Scientist: The target is a sugar ABC transporter permease from Okeania: MSFENIQLTITLSDLKLEEERLQEDTRNILSEIQVFDGVQKADLISIEKAEPNAKSIGGFLVGILTTEINAKNLKALVGYLGDRLYGKTLKIKAEGNGRKIDIEVGNLEDLKKALAEVDNFLNV

The starting nanobody, numbered sequentially, is: QVQLQESGGGLVQAGGSLRLSCAASGSISSSYYITWYRQAPGKQREWVATMSSSGKTSYASSVEGRFTLSRDNAKNTVYLQMNSLKPEDTAVYYCNLFEGFRHYWGQGTQVTVSS

Co-folded model of the target and the binder:
């Protein structure tokens, strides 16, 4: 089996930030990961595809972005993002290879667990 | 073990320019990312710009068009050219290397832009 591209949904949350500031931080992460090896496409999620009552700014969901990444680069991306939290919680949902994982990182201990879960996700 | 040394900070008037350097020592693989962050007093650390080992770059919207990343592979050094500096660019600038699933941080260099 060759490595496949994996669909990621990355959600930032910080209960102390206003939505516009959180969305600015999200757009910065969107731009930052564009240089990452194996990232195919990164974008915000249109409100048209959102659940009812979802919060939005400029037609896009607040605090949420999606990307497609080559499976071999997933662990590096998680490690990269997880260490730059700056007081935010990151949720990463990954789907591919007929499997899915849901990771939440708010501190270094969470990051260690998340990396182990990614290893398990990739080894099957 | 990789060590990072930032340099090139200082005091400059608004509209001026500075070039920051981030020199890496030690053995570095062919896959890495160099990122500049900055932190003003009382504020959260803020992403500025990233360069991948393949030479791809991305910039925060607040600095795009004014700041430029470049590198000298022979010296294992990445540069941040900062033009048209504004007082809001005043901060400690940190270089970060992500390589081998680890983040390495420099000590930071102060940039002060006076009006």
């Amino acid at each position: 089996m060759s490595f496949e591209n994996i669909q990621l949904t990355i959600t930032l949350s910080d209960l102390k930030l206003e939505e516009e500031r959180l969305q600015e931080d999200t757009r910065n992460i969107l731009s930052e990961i564009q240089v990452f090896d194996g990232v195919q496409k990164a974008d915000l999620i249109s409100i048209e595809k959102a659940e009812p009552n979802a919060k939005s700014i400029g037609g896009f969901l607040v605090g949420i972005l999606t990307t497609e990444i080559n499976a071999k680069n997933l662990k590096a991306l998680v490690g990269y993002l997880g260490d730059r939290l700056y007081g935010k919680t990151l949720k990463i949902k990954a789907e591919g290879n007929g499997r899915k994982i849901d990771i939440e990182v708010g501190n270094l201990e969470d990051l260690k667990k998340a990396l182990a879960e990614v290893d398990n996700f990739l080894n099957v | 073990q990789v060590q990072l040394q930032e340099s090139g900070g200082g005091l400059v008037q608004a509209g001026g320019s500075l070039r920051l350097s981030c020199a890496a020592s030690g053995s570095i693989s062919s896959s890495y990312y160099i990122t500049w962050y900055r932190q003003a007093p009382g504020k959260q650390r803020e992403w500025v710009a990233t360069m991948s080992s393949s030479g791809k770059t991305s910039y925060a919207s607040s600095v795009e068009g004014r700041f430029t990343l470049s590198r000298d592979n022979a010296k294992n050094t990445v540069y941040l050219q900062m033009n048209s500096l504004k007082p809001e660019d005043t901060a400690v600038y940190y270089c970060n290397l992500f390589e081998g699933f680890r983040h390495y941080w420099g000590q930071g260099t102060q940039v002060t832009v006076s009006s």

Colleague: All structures and outcomes here are computed rather than measured, so real binding may differ.

Scientist: What do the binder mutations p.Ser58Ala and p.Phe98Trp do?

Colleague: Together they are predicted to be neutral, so the starting design remains the current lead. Ala58 trades a hydrogen bond to the backbone of target Ser31 for packing. Trp98 keeps target Gly79 and Tyr80 but loses Phe36 and Ala76. Gains elsewhere may offset the losses.

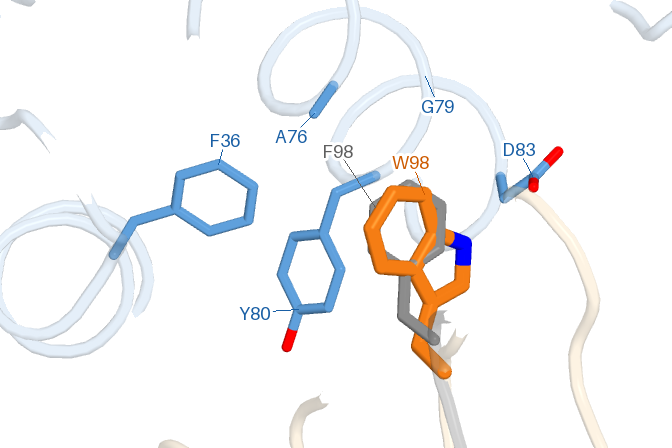
Binder p.Phe98Trp near target Phe36, Ala76, Gly79 and Tyr80, with the old side chain gray, the new orange and the target blue. Only one of the repeated predictions is pictured each time, with dashes for its possible hydrogen bonds; only those that persist from model to model count as bonds in the text.

Scientist: And p.Lys56Tyr with p.Phe101Arg?

Colleague: That pair comes out far behind in the prediction. Lys56 rests against target Val35, and Phe101 against target Lys75 and Ala76. The variant cannot be placed reliably, so its contacts offer no explanation.

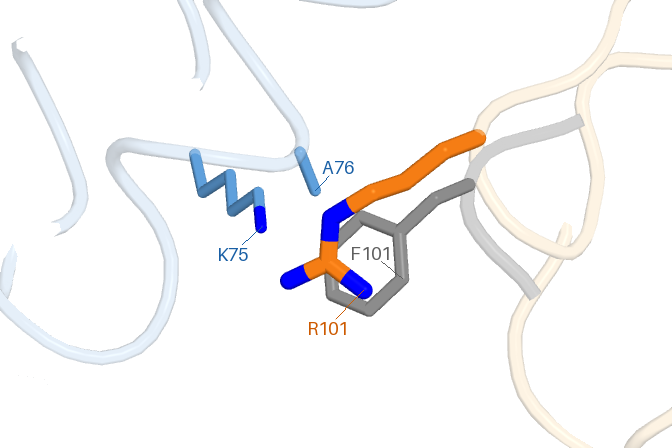
Binder p.Phe101Arg beside target Lys75 and Ala76.

Scientist: What about p.Tyr33Leu and p.Phe98Val?

Colleague: They are predicted to impair binding severely, leaving no dependable pose. Tyr33 covers target Val35 and Phe36, while Phe98 spans target Phe36, Ala76, Gly79 and Tyr80. Smaller side chains may fail to replace both rings.

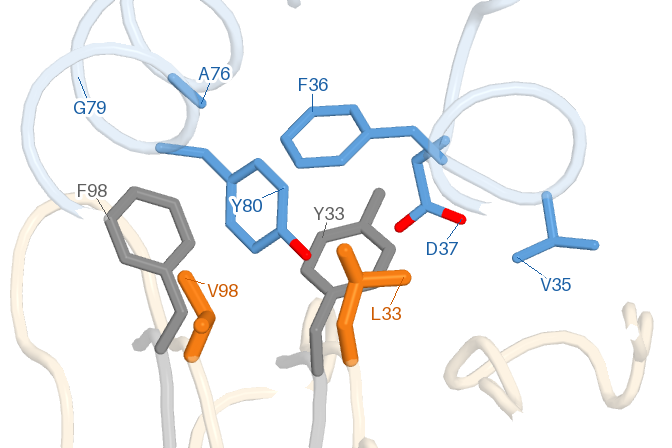
Binder p.Tyr33Leu and p.Phe98Val among target Val35, Phe36 and Tyr80.

Scientist: How do p.Ser54Thr and p.Phe98Ile fare?

Colleague: They are predicted to be strongly deleterious, again with uncertain placement. Ser54 only grazes target Asp37, so I suspect binder position 98, where a branched side chain may fit the target helix less well than a flat ring.

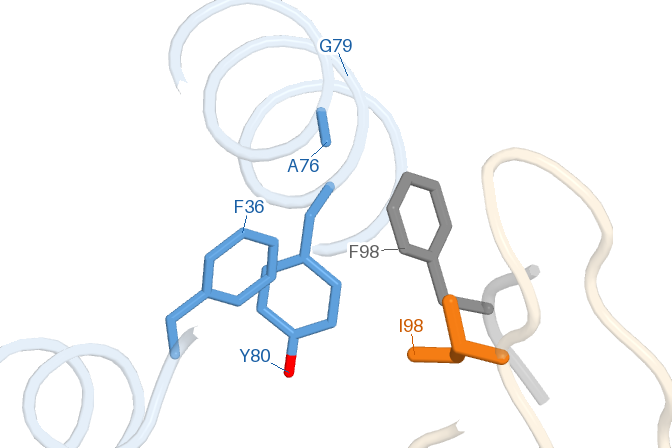
Binder p.Phe98Ile with target Phe36, Ala76, Gly79 and Tyr80.

Scientist: What happens with p.Thr50Ile and p.Thr57Val?

Colleague: They are predicted to improve binding, and both enter the current lead. Thr50 meets only target Val35, whereas Ile50 also reaches target Glu32 and Tyr80. Binder position 57 stays peripheral. The broader nonpolar packing probably outweighs a lost hydrogen bond between binder Thr35 and target Tyr80.

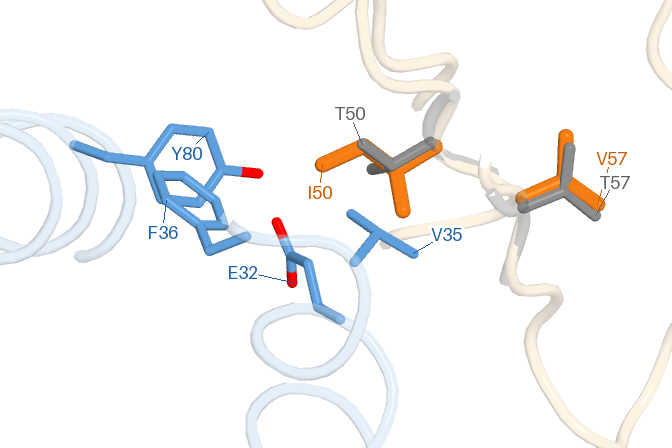
Binder p.Thr50Ile and p.Thr57Val near target Glu32, Val35 and Tyr80.

Scientist: And p.Tyr33Val, p.Ile50Arg and p.Phe101Leu together?

Colleague: They are predicted to destabilize the complex greatly, and no reliable arrangement emerges. Arginine may bury a charge where Ile50 meets target Val35 and Tyr80, but two contacting binder rings also disappear.

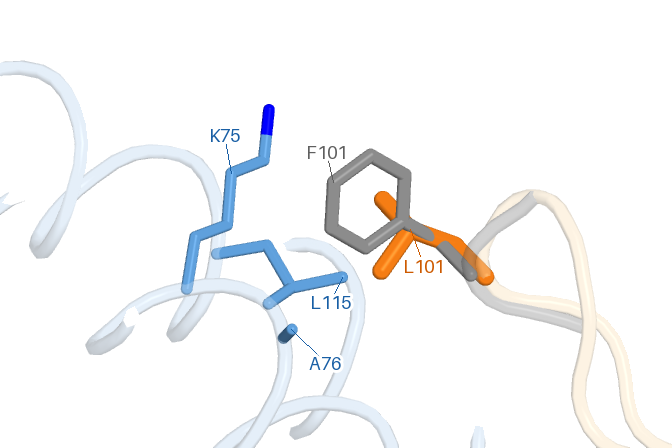
Binder p.Phe101Leu, laid onto the earlier pose, near target Lys75, Ala76 and Leu115.

Scientist: What about p.Ile50Phe with p.Ser58Gly?

Colleague: This round comes out behind in the prediction. Phe50 adds target Phe36 to its contacts, but Gly58 gives up the hydrogen bond to target Ser31, and binder Tyr33 leaves target Val35. Crowding by the ring or glycine's flexibility could be responsible.

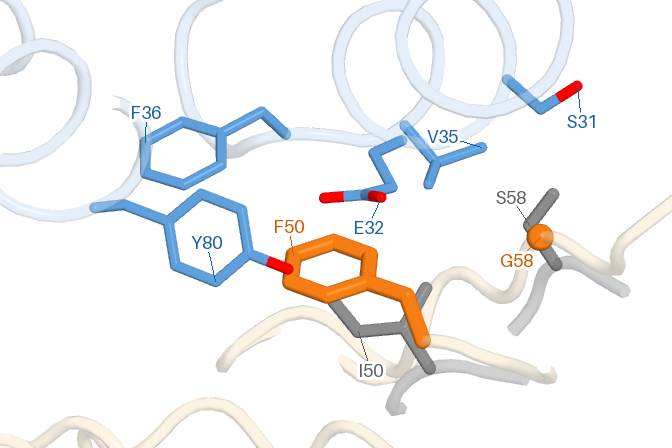
Binder p.Ile50Phe and p.Ser58Gly with target Ser31, Val35, Phe36 and Tyr80.

Scientist: And p.Ile50Pro with p.Phe101Leu?

Colleague: They are predicted to diminish binding sharply, with no trustworthy pose. Proline removes a backbone hydrogen-bond donor and may distort the strand that presents Ile50 to target Glu32, Val35 and Tyr80, though its effect is not isolated.

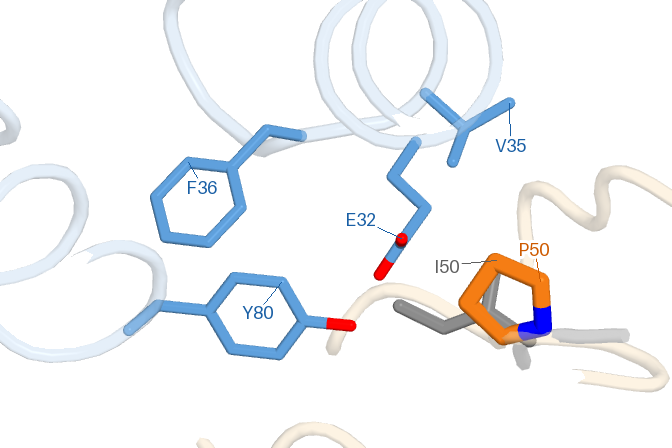
Binder p.Ile50Pro beside target Glu32, Val35 and Tyr80.

Scientist: How do p.Tyr33Asn and p.Ser54Thr compare?

Colleague: They are predicted to impair binding. Tyr33 packs against target Val35 and Phe36 and hydrogen-bonds to the Asp37 backbone, whereas Asn33 merely brushes target Phe36. Thr54, like serine, hardly reaches target Asp37 and seems to offer little compensation.

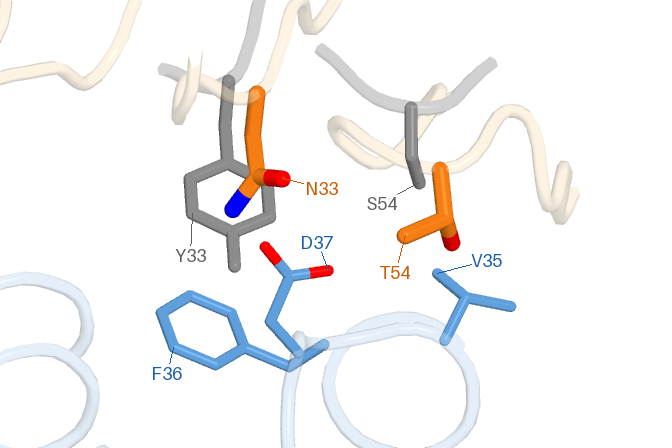
Binder p.Tyr33Asn and p.Ser54Thr near target Val35, Phe36 and Asp37.

Scientist: What of p.Thr35Val and p.Ile50Arg?

Colleague: The prediction puts them far behind, without a settled pose. Binder Thr35 only skims target Tyr80, while Ile50 packs against it. Both Arg50 variants fare badly, suggesting that a long, charged side chain is unwelcome there.

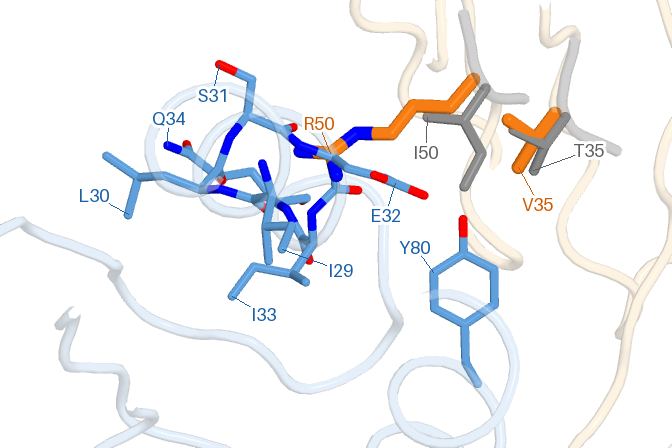
Binder p.Ile50Arg and p.Thr35Val, laid onto the earlier pose, near target Glu32 and Tyr80.

Scientist: And p.Thr35Leu with p.Phe98Trp?

Colleague: The predicted effect is neutral, so neither is kept. Leu35 gains packing against target Tyr80 as binder Ile50 loses it, and Trp98 exchanges target Ala76 for Asp83. Contact appears simply to be redistributed.

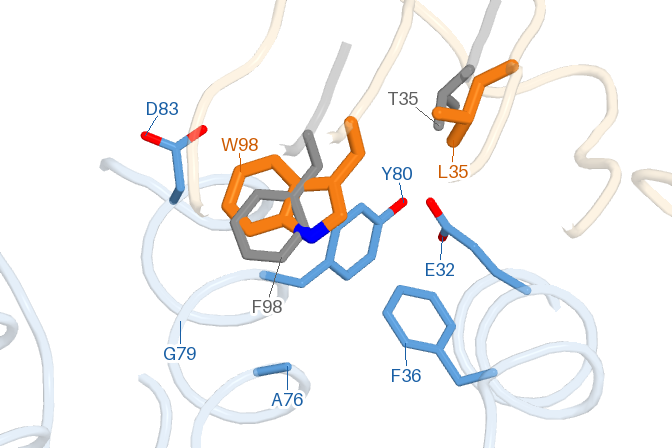
Binder p.Phe98Trp and p.Thr35Leu among target Ala76, Gly79, Tyr80 and Asp83.

Scientist: What do p.Glu99Gln and p.His103Ser do?

Colleague: They are predicted to boost binding and join the current lead. In CDR3, His103 lies against target Tyr80 and Asp83 and bonds to the Tyr80 backbone. The smaller Ser103 instead hydrogen-bonds to target Asp83, which binder Phe98 now also touches. Position 99 has no consistent contact, but removing its negative charge could help against this acidic target.

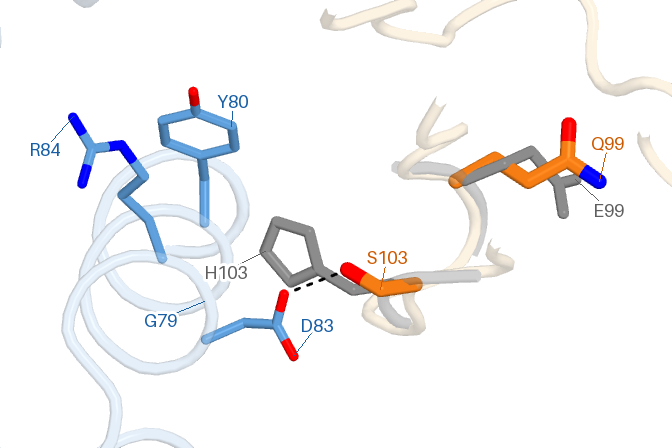
Binder p.His103Ser and p.Glu99Gln with target Tyr80, Asp83 and Arg84.

Scientist: How about p.Val57Thr, p.Phe98Trp and p.Phe101Leu?

Colleague: They come out level in the prediction, and the current lead stands. Thr57 remains marginal, Trp98 retains target Gly79, Tyr80 and Asp83, and Leu101 keeps target Lys75 but loses Ala76. This tolerance suggests that Leu101 is not the main problem in the earlier rounds.

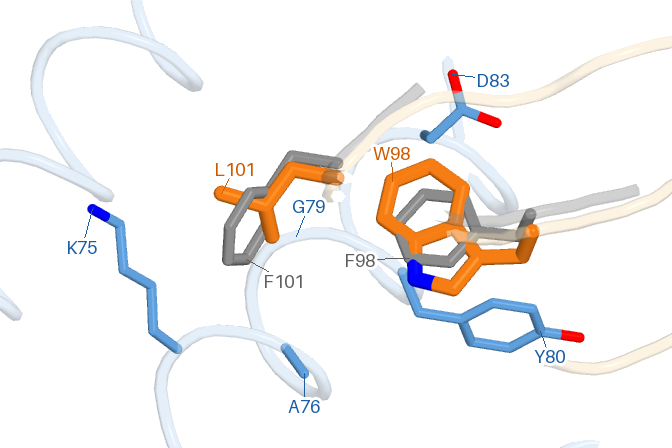
Binder p.Phe98Trp and p.Phe101Leu near target Lys75, Ala76, Tyr80 and Asp83.

Scientist: And p.Ser31Ala, p.Tyr33Ile and p.Ser52Asn?

Colleague: These are predicted to be deleterious. Ile33 retains target Phe36 but loses Val35 and the Asp37 backbone bond. Binder Ala31 loses a faint contact, and Asn52 only grazes the target loop. Lost packing against target Tyr80, Asp83 and Arg84 may also contribute.

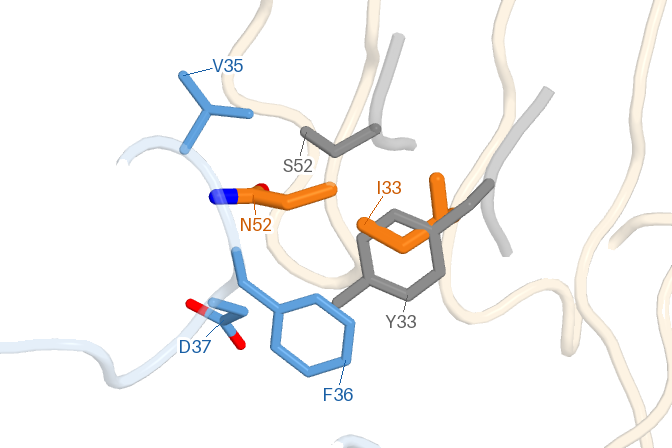
Binder p.Tyr33Ile and p.Ser52Asn beside target Val35, Phe36 and Asp37.

Scientist: What about p.Tyr33Ala, p.Ser53Lys and p.Ser58Ala?

Colleague: They are predicted to stabilize the complex, and all three are carried forward. Ala33 abandons tyrosine's contacts and meets target Tyr80. Ala58 swaps its hydrogen bond for packing against target Ser31 and Val35, while Lys53 scarcely reaches target Asp37. Binder Tyr32 now touches target Ala76, and binder Ser52 bonds to the target Val35 backbone. Perhaps alanine, smaller than the other replacements at 33, lets the binder settle differently, but no mutation is isolated.

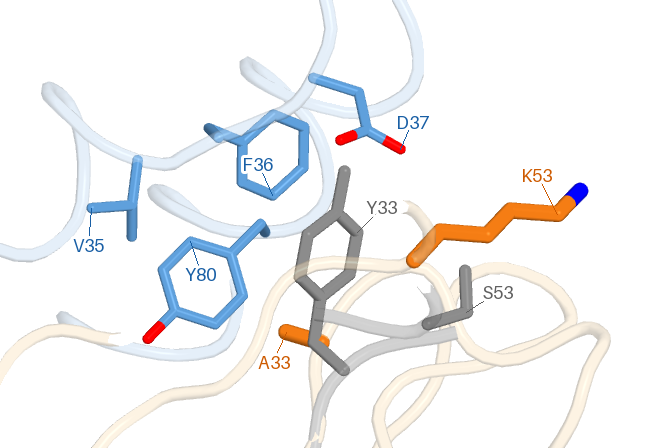
Binder p.Tyr33Ala and p.Ser53Lys with target Val35, Phe36, Asp37 and Tyr80.

Scientist: And p.Ser54Thr with p.Phe101Arg?

Colleague: Predicted binding is about unchanged, so neither is adopted. Thr54 preserves the hydrogen bonds Ser54 now makes to target Asp37, and binder Lys56 gains a salt bridge there. That may balance Arg101 losing target Lys75 and Leu115. Tolerance of arginine also casts suspicion on p.Lys56Tyr in the second round, although the background differs.

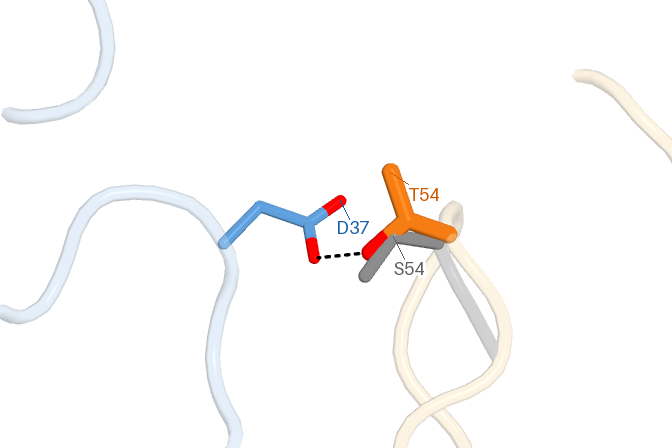
Binder p.Ser54Thr beside target Asp37.

Scientist: How do p.Ile50Val and p.Phe101Trp fare?

Colleague: They are predicted to be neutral and are not retained. The shorter Val50 keeps target Glu32 but loses Tyr80, while Trp101 adds target Ala76 to Lys75 and Leu115, plausibly an even trade.

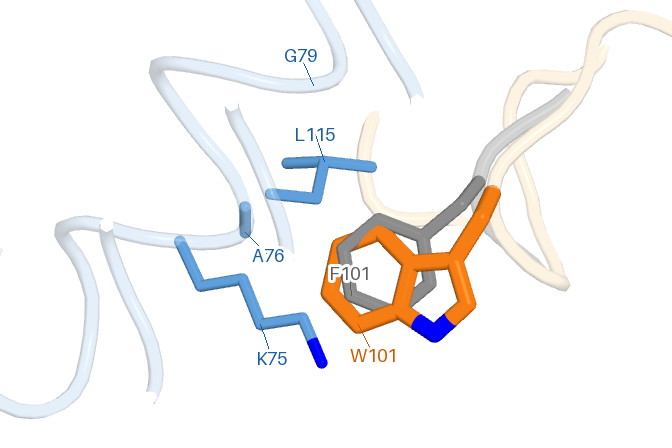
Binder p.Phe101Trp near target Lys75, Ala76 and Leu115.

Scientist: Which design is best overall?

Colleague: The current lead, which comes out far ahead of the start in the prediction. It carries p.Tyr33Ala, p.Thr50Ile, p.Ser53Lys, p.Thr57Val, p.Ser58Ala, p.Glu99Gln and p.His103Ser: QVQLQESGGGLVQAGGSLRLSCAASGSISSSYAITWYRQAPGKQREWVAIMSKSGKVAYASSVEGRFTLSRDNAKNTVYLQMNSLKPEDTAVYYCNLFQGFRSYWGQGTQVTVSS

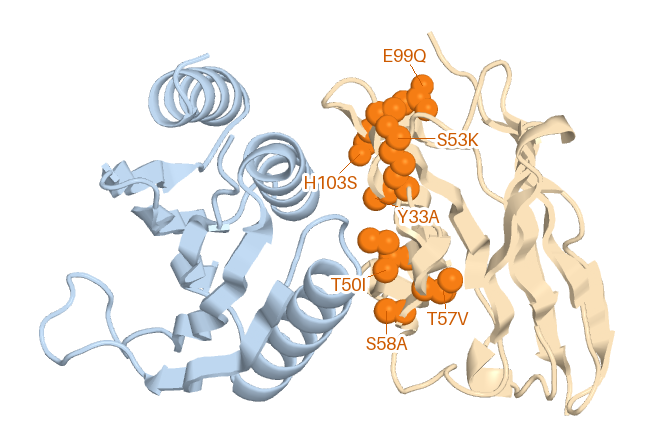
The final complex, with the target pale blue, the binder pale orange and side chains differing from the start as orange spheres.

Scientist: What does this target want from a binder?

Colleague: The predictions favor a medium aliphatic residue at binder position 50, against target Glu32 and Tyr80, and an aromatic ring at 98, against target Gly79, Tyr80 and Asp83. They favor small hydroxyl side chains facing the acids: binder Ser52 and Ser54 at target Asp37, and binder Ser103 at target Asp83. Alanines at binder 33 and 58 are favored in combination with Lys53. In the framework, Trp47 covers target Asn28, Ser31 and Glu32, and Tyr37 engages target Arg84. Binder position 101 appears permissive.

The predictions disfavor binders with valine or isoleucine at 98, arginine or proline at 50, or midsized replacements at 33. Each of these preferences is inferred from mutations made in combination.